The target was the cyanophage baseplate Pam3 plug gp18 domain-containing protein, from unclassified Caudoviricetes.

Target sequence (possibly a single domain): MKTINSISNIPNQTIQVPIGDYDYKIRFIYCDGFMAYDFYIDDDIVVQGYRMTIGQLLIPYSYQEVDGNFILDTDGSDIDYKEFGVTQFLRYLNAEESADWREALRNGGR

Starting nanobody, numbered sequentially along the chain: QVQLVESGGGLVQPGGSLRLSCAASGFTFTLSFMNWYRQVPGQGLEWVTSIDTDGDTNYADSVKGRFTVSRDNPKSTVSLQMNSLKPEDTGVYYCMARELSYGGTYHWGQGTQVTVSS

Predicted structure:
């Protein structure tokens, strides 16, 4: 998996992440005690105003994936934008890793 | 059912080499950051090296250039090649897995003894 270093520890931001043939865009939004996001693939919206939760793939359904997926790795801590790039890391999972993650959840990856 | 089993420890003279192995089972190895730690007599637990899921490595300053970590995802194994061993490398070496999960999930092996002595 790949660590996305373009994320900053600020409450609201938009990042662009070119990987392979695709340009991903993620808008992070702080909402008074939780984070939300918009997700784009090549300027096409995939998810709008979705709440961020720990363990969530940012592209929610496998049929929406064009290659891999993204996850915020918080090491079990609550999501906190002040920790982005410090103790909480945006990770890119390739297609095999994304499939392994979904399988781990089905097998009780609590 | 989760297991990390270290092997390859032993007695070696200063300047010698050892290769440690860590066999993993019962968790998702391909989504795990793998680490080596060591317990040196009279000291706390010391981080030695890490390897992430895509093969990027980091080393403690005391072992850079002498130790090489590698992983074999098909075999679910991590290896530590230790060259130019010194008496201060003596200790119990532990394999640790940090499994990517929505909780903090850490797995520890039982350790293998490395003794560097003339």
């Amino acid at each position: 998996m790949k660590t996305i270093n373009s994320i900053s520890n600020i409450p609201n931001q938009t990042i662009q992440v070119p990987i392979g043939d695709y340009d991903y865009k993620i808008r992070f939004i702080y909402c008074d005690g939780f984070m939300a996001y918009d997700f784009y693939i090549d300027d096409d919206i995939v998810v709008q105003g979705y709440r961020m939760t720990i363990g969530q793939l940012l592209i929610p359904y496998s049929y929406q994936e064009v290659d891999g997926n993204f996850i915020l790795d918080t090491d079990g801590s609550d999501i906190d934008y002040k920790e982005f790039g410090v103790t909480q890391f945006l990770r890119y999972l390739n297609a095999e890793e994304s499939a392994d993650w979904r399988e781990a959840l089905r097998n009780g990856g609590r | 059912q989760v297991q990390l089993v270290e092997s390859g420890g032993g007695l070696v003279q200063p300047g010698g080499s050892l290769r440690l192995s860590c066999a993993a089972s019962g968790f998702t190895f391909t989504l795990s950051f793998m680490n080596w730690y060591r317990q040196v007599p009279g000291q706390g637990l010391e981080w030695v090296t890490s390897i992430d899921t895509d093969g990027d490595t980091n080393y403690a300053d005391s072992v850079k250039g002498r130790f090489t970590v590698s992983r074999d995802n098909p075999k679910s194994t991590v290896s530590l090649q230790m060259n130019s061993l010194k008496p201060e490398d003596t200790g119990v070496y532990y394999c640790m897995a940090r499994e990517l999960s929505y909780g903090g999930t850490y797995h520890w092996g039982q350790g293998t003894q490395v003794t560097v002595s003339s």

All structures and binding outcomes came from computational assessment of predicted interfaces, not from measurement.

## Step 1

Three binder mutations were combined: threonine 53 to aspartate, aspartate 56 to phenylalanine and glutamate 99 to tyrosine. Thr53 had rested against target Met1 and hydrogen-bonded to its backbone; the others lacked steady contacts. Predicted affinity fell sharply, and the starting design remained the incumbent. The variant could not be placed reliably, leaving the cause unresolved.

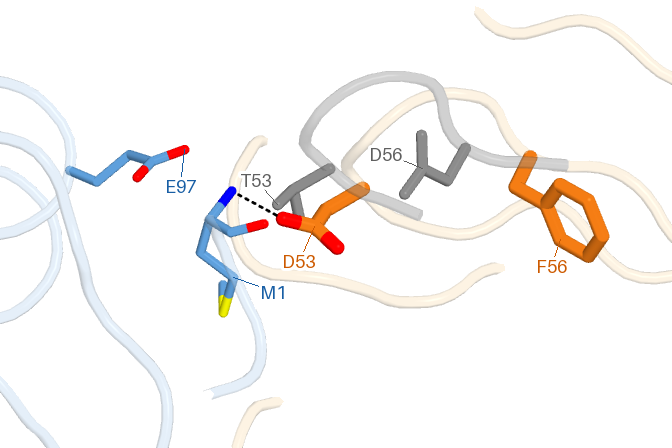
Threonine 53 to aspartate and aspartate 56 to phenylalanine (old side chains gray, new orange), with target Met1 and Glu97 (blue). Throughout, dashed lines are the polar contacts of just the one model drawn; some don't hold up in repeat predictions, and the text doesn't count them.

## Step 2

The binder received leucine 31 to arginine, phenylalanine 33 to tyrosine and serine 101 to arginine. Leu31 had contacted target Glu97, Asp100 and Trp101, Phe33 had met target Met1 and Arg91, and Ser101 had grazed target Trp101. The variant was a far poorer predicted binder and was discarded. Its orientation was uncertain, but arginine may have disrupted the nonpolar packing at position 31.

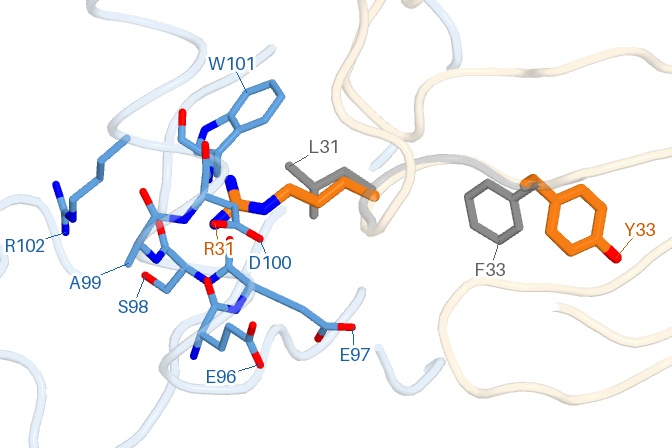
Phenylalanine 33 to tyrosine and leucine 31 to arginine, with target Glu97, Asp100 and Trp101.

## Step 3

Threonine 53 to isoleucine accompanied leucine 100 to histidine and glycine 104 to aspartate. Binder Thr53 had hydrogen-bonded to target Met1, Leu100 had lain against target Met1, Asp73 and Trp101, and Gly104 had brushed target Asp75 and Gly76. Predicted binding was greatly reduced, and the incumbent stayed. No dependable complex emerged; repulsion between the new aspartate and target Asp75 was one possible cause.

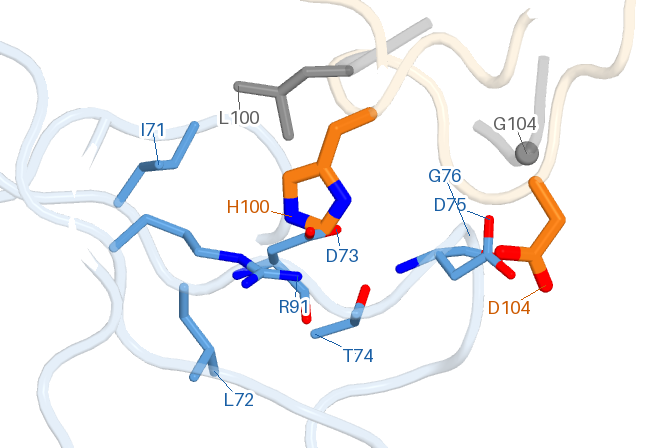
Leucine 100 to histidine and glycine 104 to aspartate, with target Asp73, Asp75 and Gly76.

## Step 4

The mutations were phenylalanine 33 to arginine, threonine 53 to serine and glycine 103 to aspartate. Binder Phe33 and Thr53 had both contacted target Met1, while Gly103 had skimmed target Gly76. Predicted affinity fell steeply, and none was retained. Although the new contacts were undefined, Arg33 might have been repelled by target Arg91, against which phenylalanine had rested.

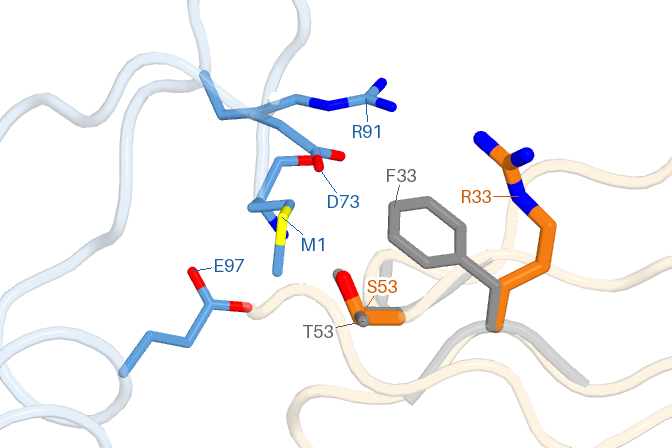
Phenylalanine 33 to arginine and threonine 53 to serine, with target Met1 and Arg91.

## Step 5

The binder's CDR3 loop received serine 101 to valine, tyrosine 102 to phenylalanine and glycine 104 to phenylalanine. Ser101 and Gly104 had made only glancing contacts, whereas Tyr102 had touched target Ile54, Gly55, Leu105, Gly109 and Arg110. Predicted affinity rose sharply, and the variant became the incumbent.

Val101 settled against target Trp101 and Ala104, Phe102 against target Gly108 and Gly109, and Phe104 against target Gly76. Binder Glu99 gained a salt bridge to target Arg110, although Phe33 lost contact with target Met1, and Leu100 with target Asp73. Added nonpolar packing probably helped, but no single mutation could be credited.

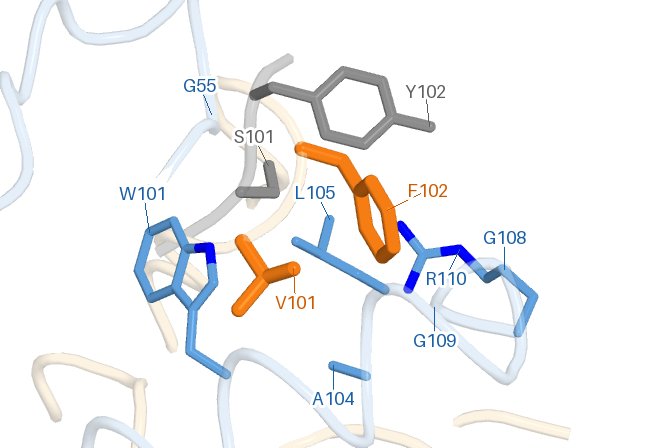
Tyrosine 102 to phenylalanine and serine 101 to valine, with target Trp101, Ala104, Gly108 and Gly109.

## Step 6

Phenylalanine 104 to tyrosine added a hydroxyl to the binder ring lying on target Gly76. Predicted binding was essentially unchanged, so phenylalanine stayed. Tyrosine hydrogen-bonded to the backbone of target Leu72 and contacted target Asp73, Asp75 and Gly76. The cost of removing water from the hydroxyl may have offset these gains.

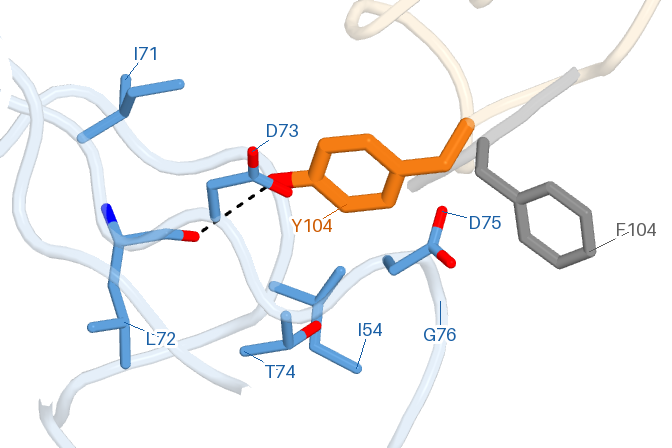
Phenylalanine 104 to tyrosine, with target Leu72, Asp73, Asp75 and Gly76.

## Step 7

This step combined aspartate 54 to valine, glutamate 99 to serine and tyrosine 106 to methionine. Binder Asp54 and Glu99 had formed salt bridges with target Lys2 and Arg110, respectively, and Tyr106 had hydrogen-bonded to target Asp75. A much poorer predicted binder resulted and was dropped. It had no reliable placement, plausibly because those polar pairings were removed together.

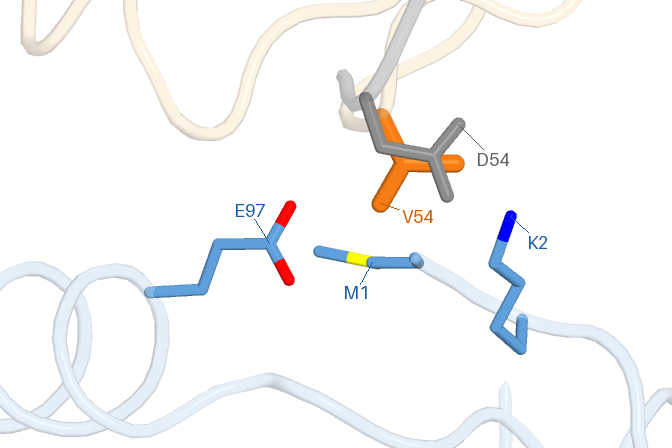
Aspartate 54 to valine, with target Met1, Lys2 and Glu97.

## Step 8

Leucine 31 to isoleucine joined phenylalanine 102 to threonine and histidine 107 to glutamate. Binder Leu31 had sat on the target helix bearing Trp101, Phe102 had covered target Gly108 and Gly109, and His107 had grazed target Arg110. Predicted affinity fell far below the incumbent's. Without a trustworthy complex, altered branching at position 31 could not be separated from the other changes.

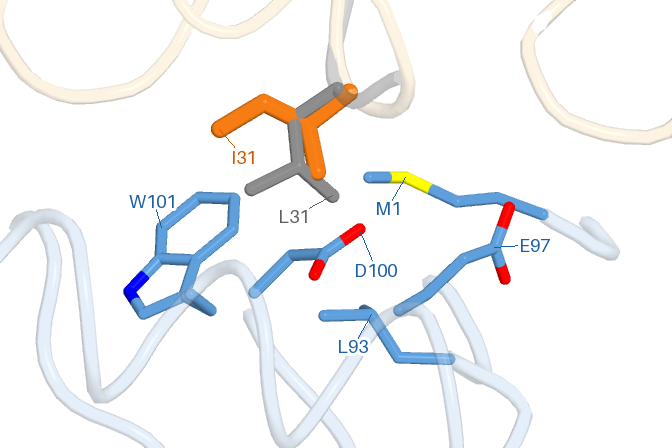
Leucine 31 to isoleucine, with target Glu97, Asp100 and Trp101.

## Step 9

Leucine 100 to tyrosine replaced a binder side chain touching target Met1 and Trp101. Predicted binding was severely reduced, and leucine was kept. Tyrosine's contacts could not be established, but its larger, more polar side chain probably fitted the site poorly.

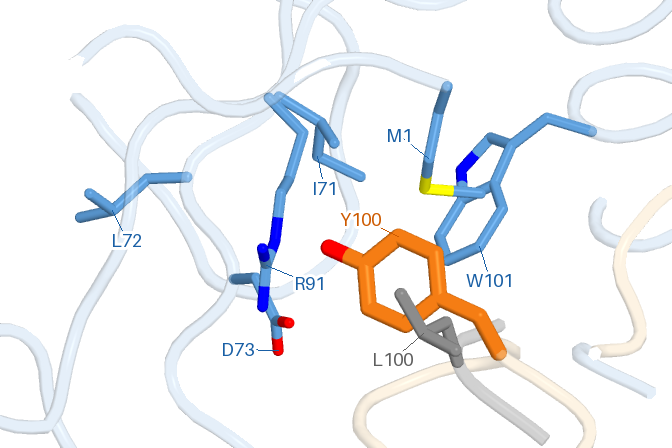
Leucine 100 to tyrosine, with target Met1, Asp73 and Trp101.

## Step 10

The binder received leucine 31 to valine, aspartate 56 to glutamate and glutamate 99 to arginine. In the incumbent, Leu31 met the target helix, while Asp56 and Glu99 formed salt bridges with target Lys2 and Arg110, respectively. Predicted affinity fell heavily, and the set was rejected. No binding mode was resolved; a shorter residue 31 or a positive charge facing target Arg110 could have contributed.

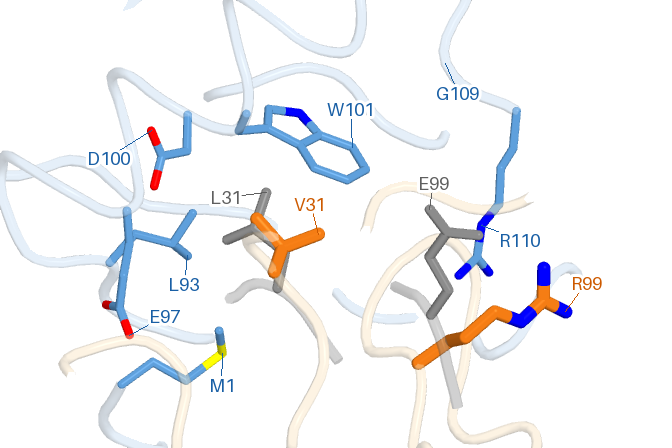
Leucine 31 to valine and glutamate 99 to arginine, with target Trp101 and Arg110.

## Step 11

Leucine 31 to glycine was combined with aspartate 56 to phenylalanine and phenylalanine 104 to tyrosine. The original binder residues had engaged the target's helix, Lys2 and Gly76, respectively. The variant was a far poorer predicted binder than the incumbent and could not be positioned with confidence. Since Tyr104 alone had been tolerated, losing the leucine or the salt bridge was the likelier cause.

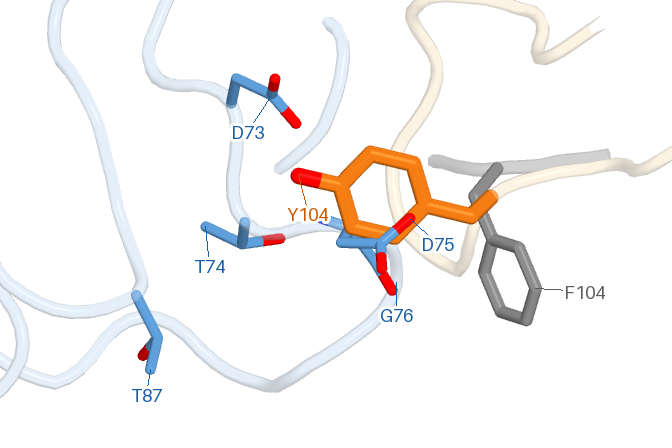
Phenylalanine 104 to tyrosine, with target Asp73, Asp75 and Gly76.

## Step 12

Leucine 31 to methionine altered only the binder residue against target Glu97, Asp100 and Trp101. Predicted binding was greatly reduced, and Leu31 stayed. No convincing complex formed, suggesting that hydrophobicity without leucine's branched shape was insufficient.

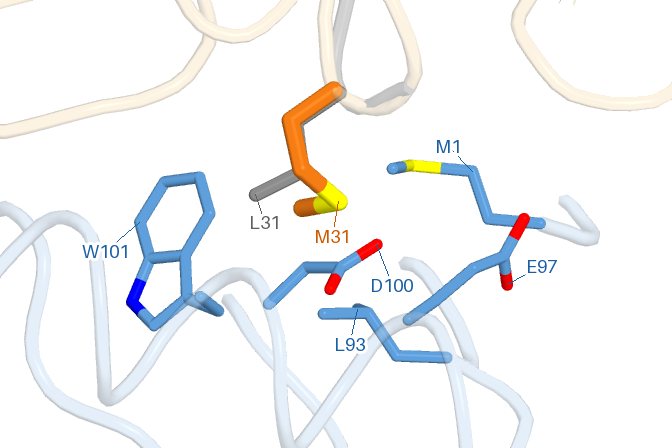
Leucine 31 to methionine, with target Glu97, Asp100 and Trp101.

## Step 13

The mutations were leucine 31 to asparagine, threonine 53 to tyrosine and valine 101 to leucine. Binder Leu31 and Val101 had both touched target Trp101, and Thr53 had hydrogen-bonded to target Met1 and Glu97. Predicted affinity fell sharply, leaving the incumbent in place. The geometry was indeterminate, but polarity at position 31 or added bulk at the others may have interfered.

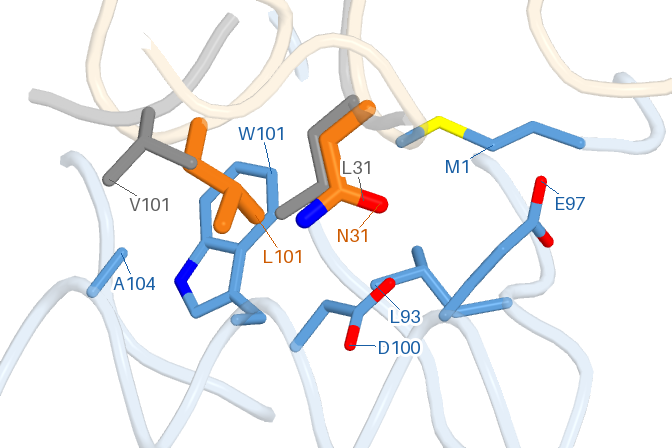
Leucine 31 to asparagine and valine 101 to leucine, with target Glu97, Trp101 and Ala104.

## Step 14

Valine 101 to proline changed the binder residue resting on target Trp101 and Ala104. Predicted binding was about the same, and valine was retained. Proline kept both contacts, suggesting that either compact nonpolar residue could serve.

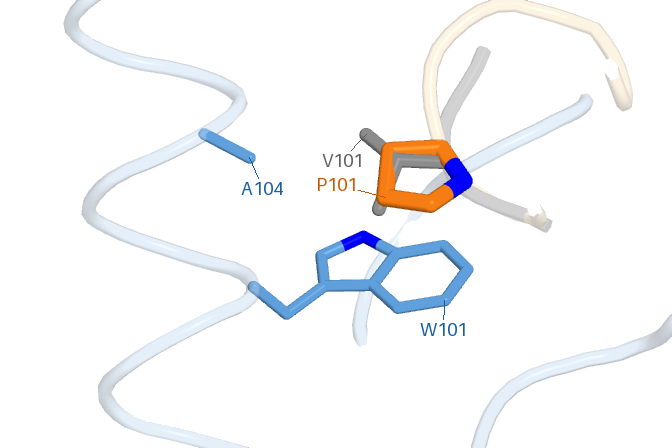
Valine 101 to proline, with target Trp101 and Ala104.

## Step 15

Phenylalanine 102 to leucine replaced the binder ring lying over target Gly108 and Gly109. Predicted binding was improved, making this variant the incumbent. Leucine kept those contacts and added target Ala104 and Leu105. Binder Phe33 regained target Met1, and Phe104 reached target Ile54 and Asp73. The smaller, branched side chain probably fitted the helix end better, letting neighboring residues settle.

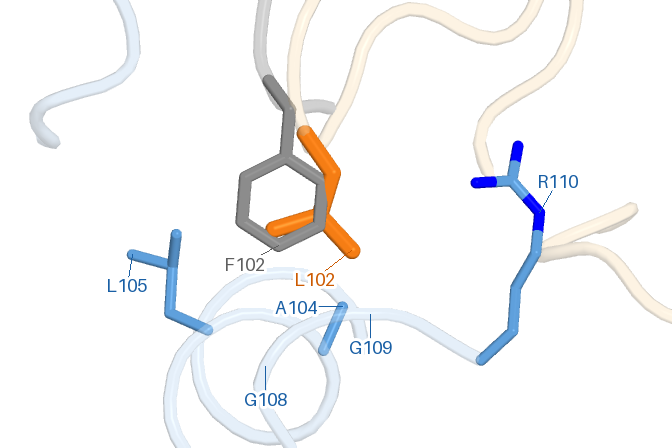
Phenylalanine 102 to leucine, with target Ala104, Leu105, Gly108 and Gly109.

## Step 16

Valine 101 to glutamate accompanied leucine 102 to glutamate and tyrosine 106 to methionine. Binder Val101 and Leu102 had together covered target Trp101, Ala104, Leu105, Gly108 and Gly109, while Tyr106 had hydrogen-bonded to target Asp75. Predicted affinity fell steeply, and the incumbent stood. The variant lacked a credible placement, perhaps because two charges suited this nonpolar patch poorly or the hydrogen bond was lost.

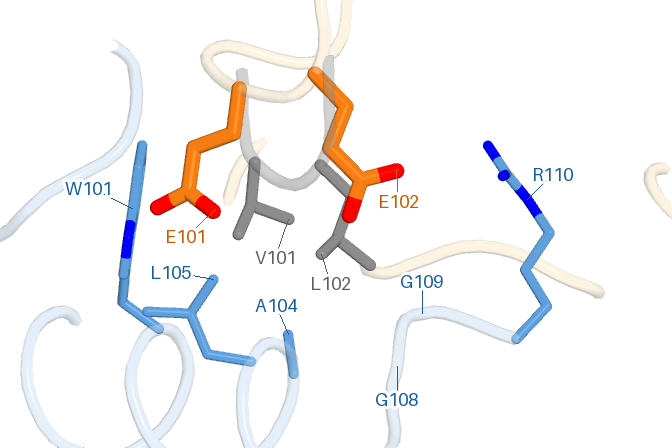
Leucine 102 to glutamate and valine 101 to glutamate, with target Trp101, Ala104 and Leu105.

## Step 17

Leucine 31 to threonine changed the binder's contact with target Glu97, Asp100 and Trp101. The result was a much poorer predicted binder and was not adopted. Its contacts remained uncertain, but threonine was probably too short and polar to reproduce leucine's packing.

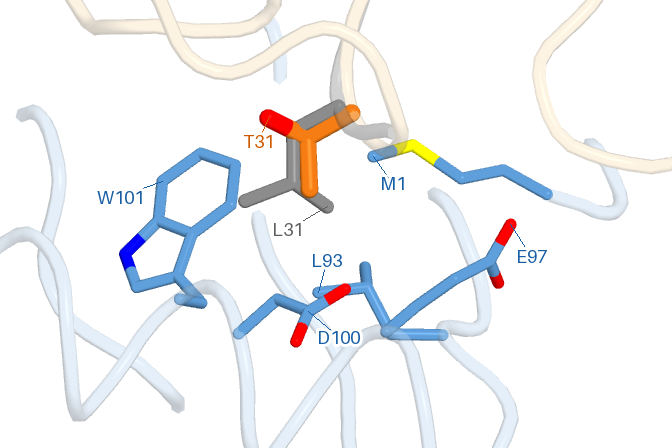
Leucine 31 to threonine, with target Glu97, Asp100 and Trp101.

## Resulting design and target preferences

The best design came from step 15 and was a far better predicted binder than the start, with moderate confidence in its modelled interface. Its net mutations were serine 101 to valine, tyrosine 102 to leucine and glycine 104 to phenylalanine.

Final sequence: QVQLVESGGGLVQPGGSLRLSCAASGFTFTLSFMNWYRQVPGQGLEWVTSIDTDGDTNYADSVKGRFTVSRDNPKSTVSLQMNSLKPEDTGVYYCMARELVLGFTYHWGQGTQVTVSS

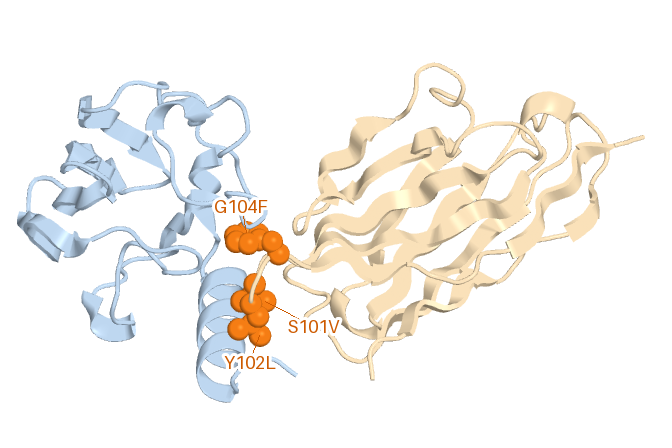
The final complex, with the target pale blue, the binder pale orange and side chains differing from the start as orange spheres.

The predictions favored closely fitted nonpolar binder residues around target Trp101 and the end of its helix: leucine at 31 and 100, valine or proline at 101, and leucine over phenylalanine at 102. Phenylalanine and tyrosine served similarly at binder position 104, beside target Gly76, and Phe33 covered target Met1 and Arg91.

The favored design also offered complementary polar groups, though none was tested alone. Binder Asp54 and Asp56 paired with target Lys2, Arg98 with target Asp73 and Asp75, and Glu99 with target Arg110. Hydrogen bonds joined binder Thr30 to target Asp100, Asp52 and Thr53 to the target Met1 backbone, and Tyr106 to target Asp75.

The predictions most directly disfavored methionine or threonine at binder position 31 and tyrosine at 100, and every variant lacking Leu31 fared far worse. Less conclusively, the combined mutations argued against breaking the salt bridges, replacing Thr53 or Tyr106, or placing charges at binder positions 101 to 104.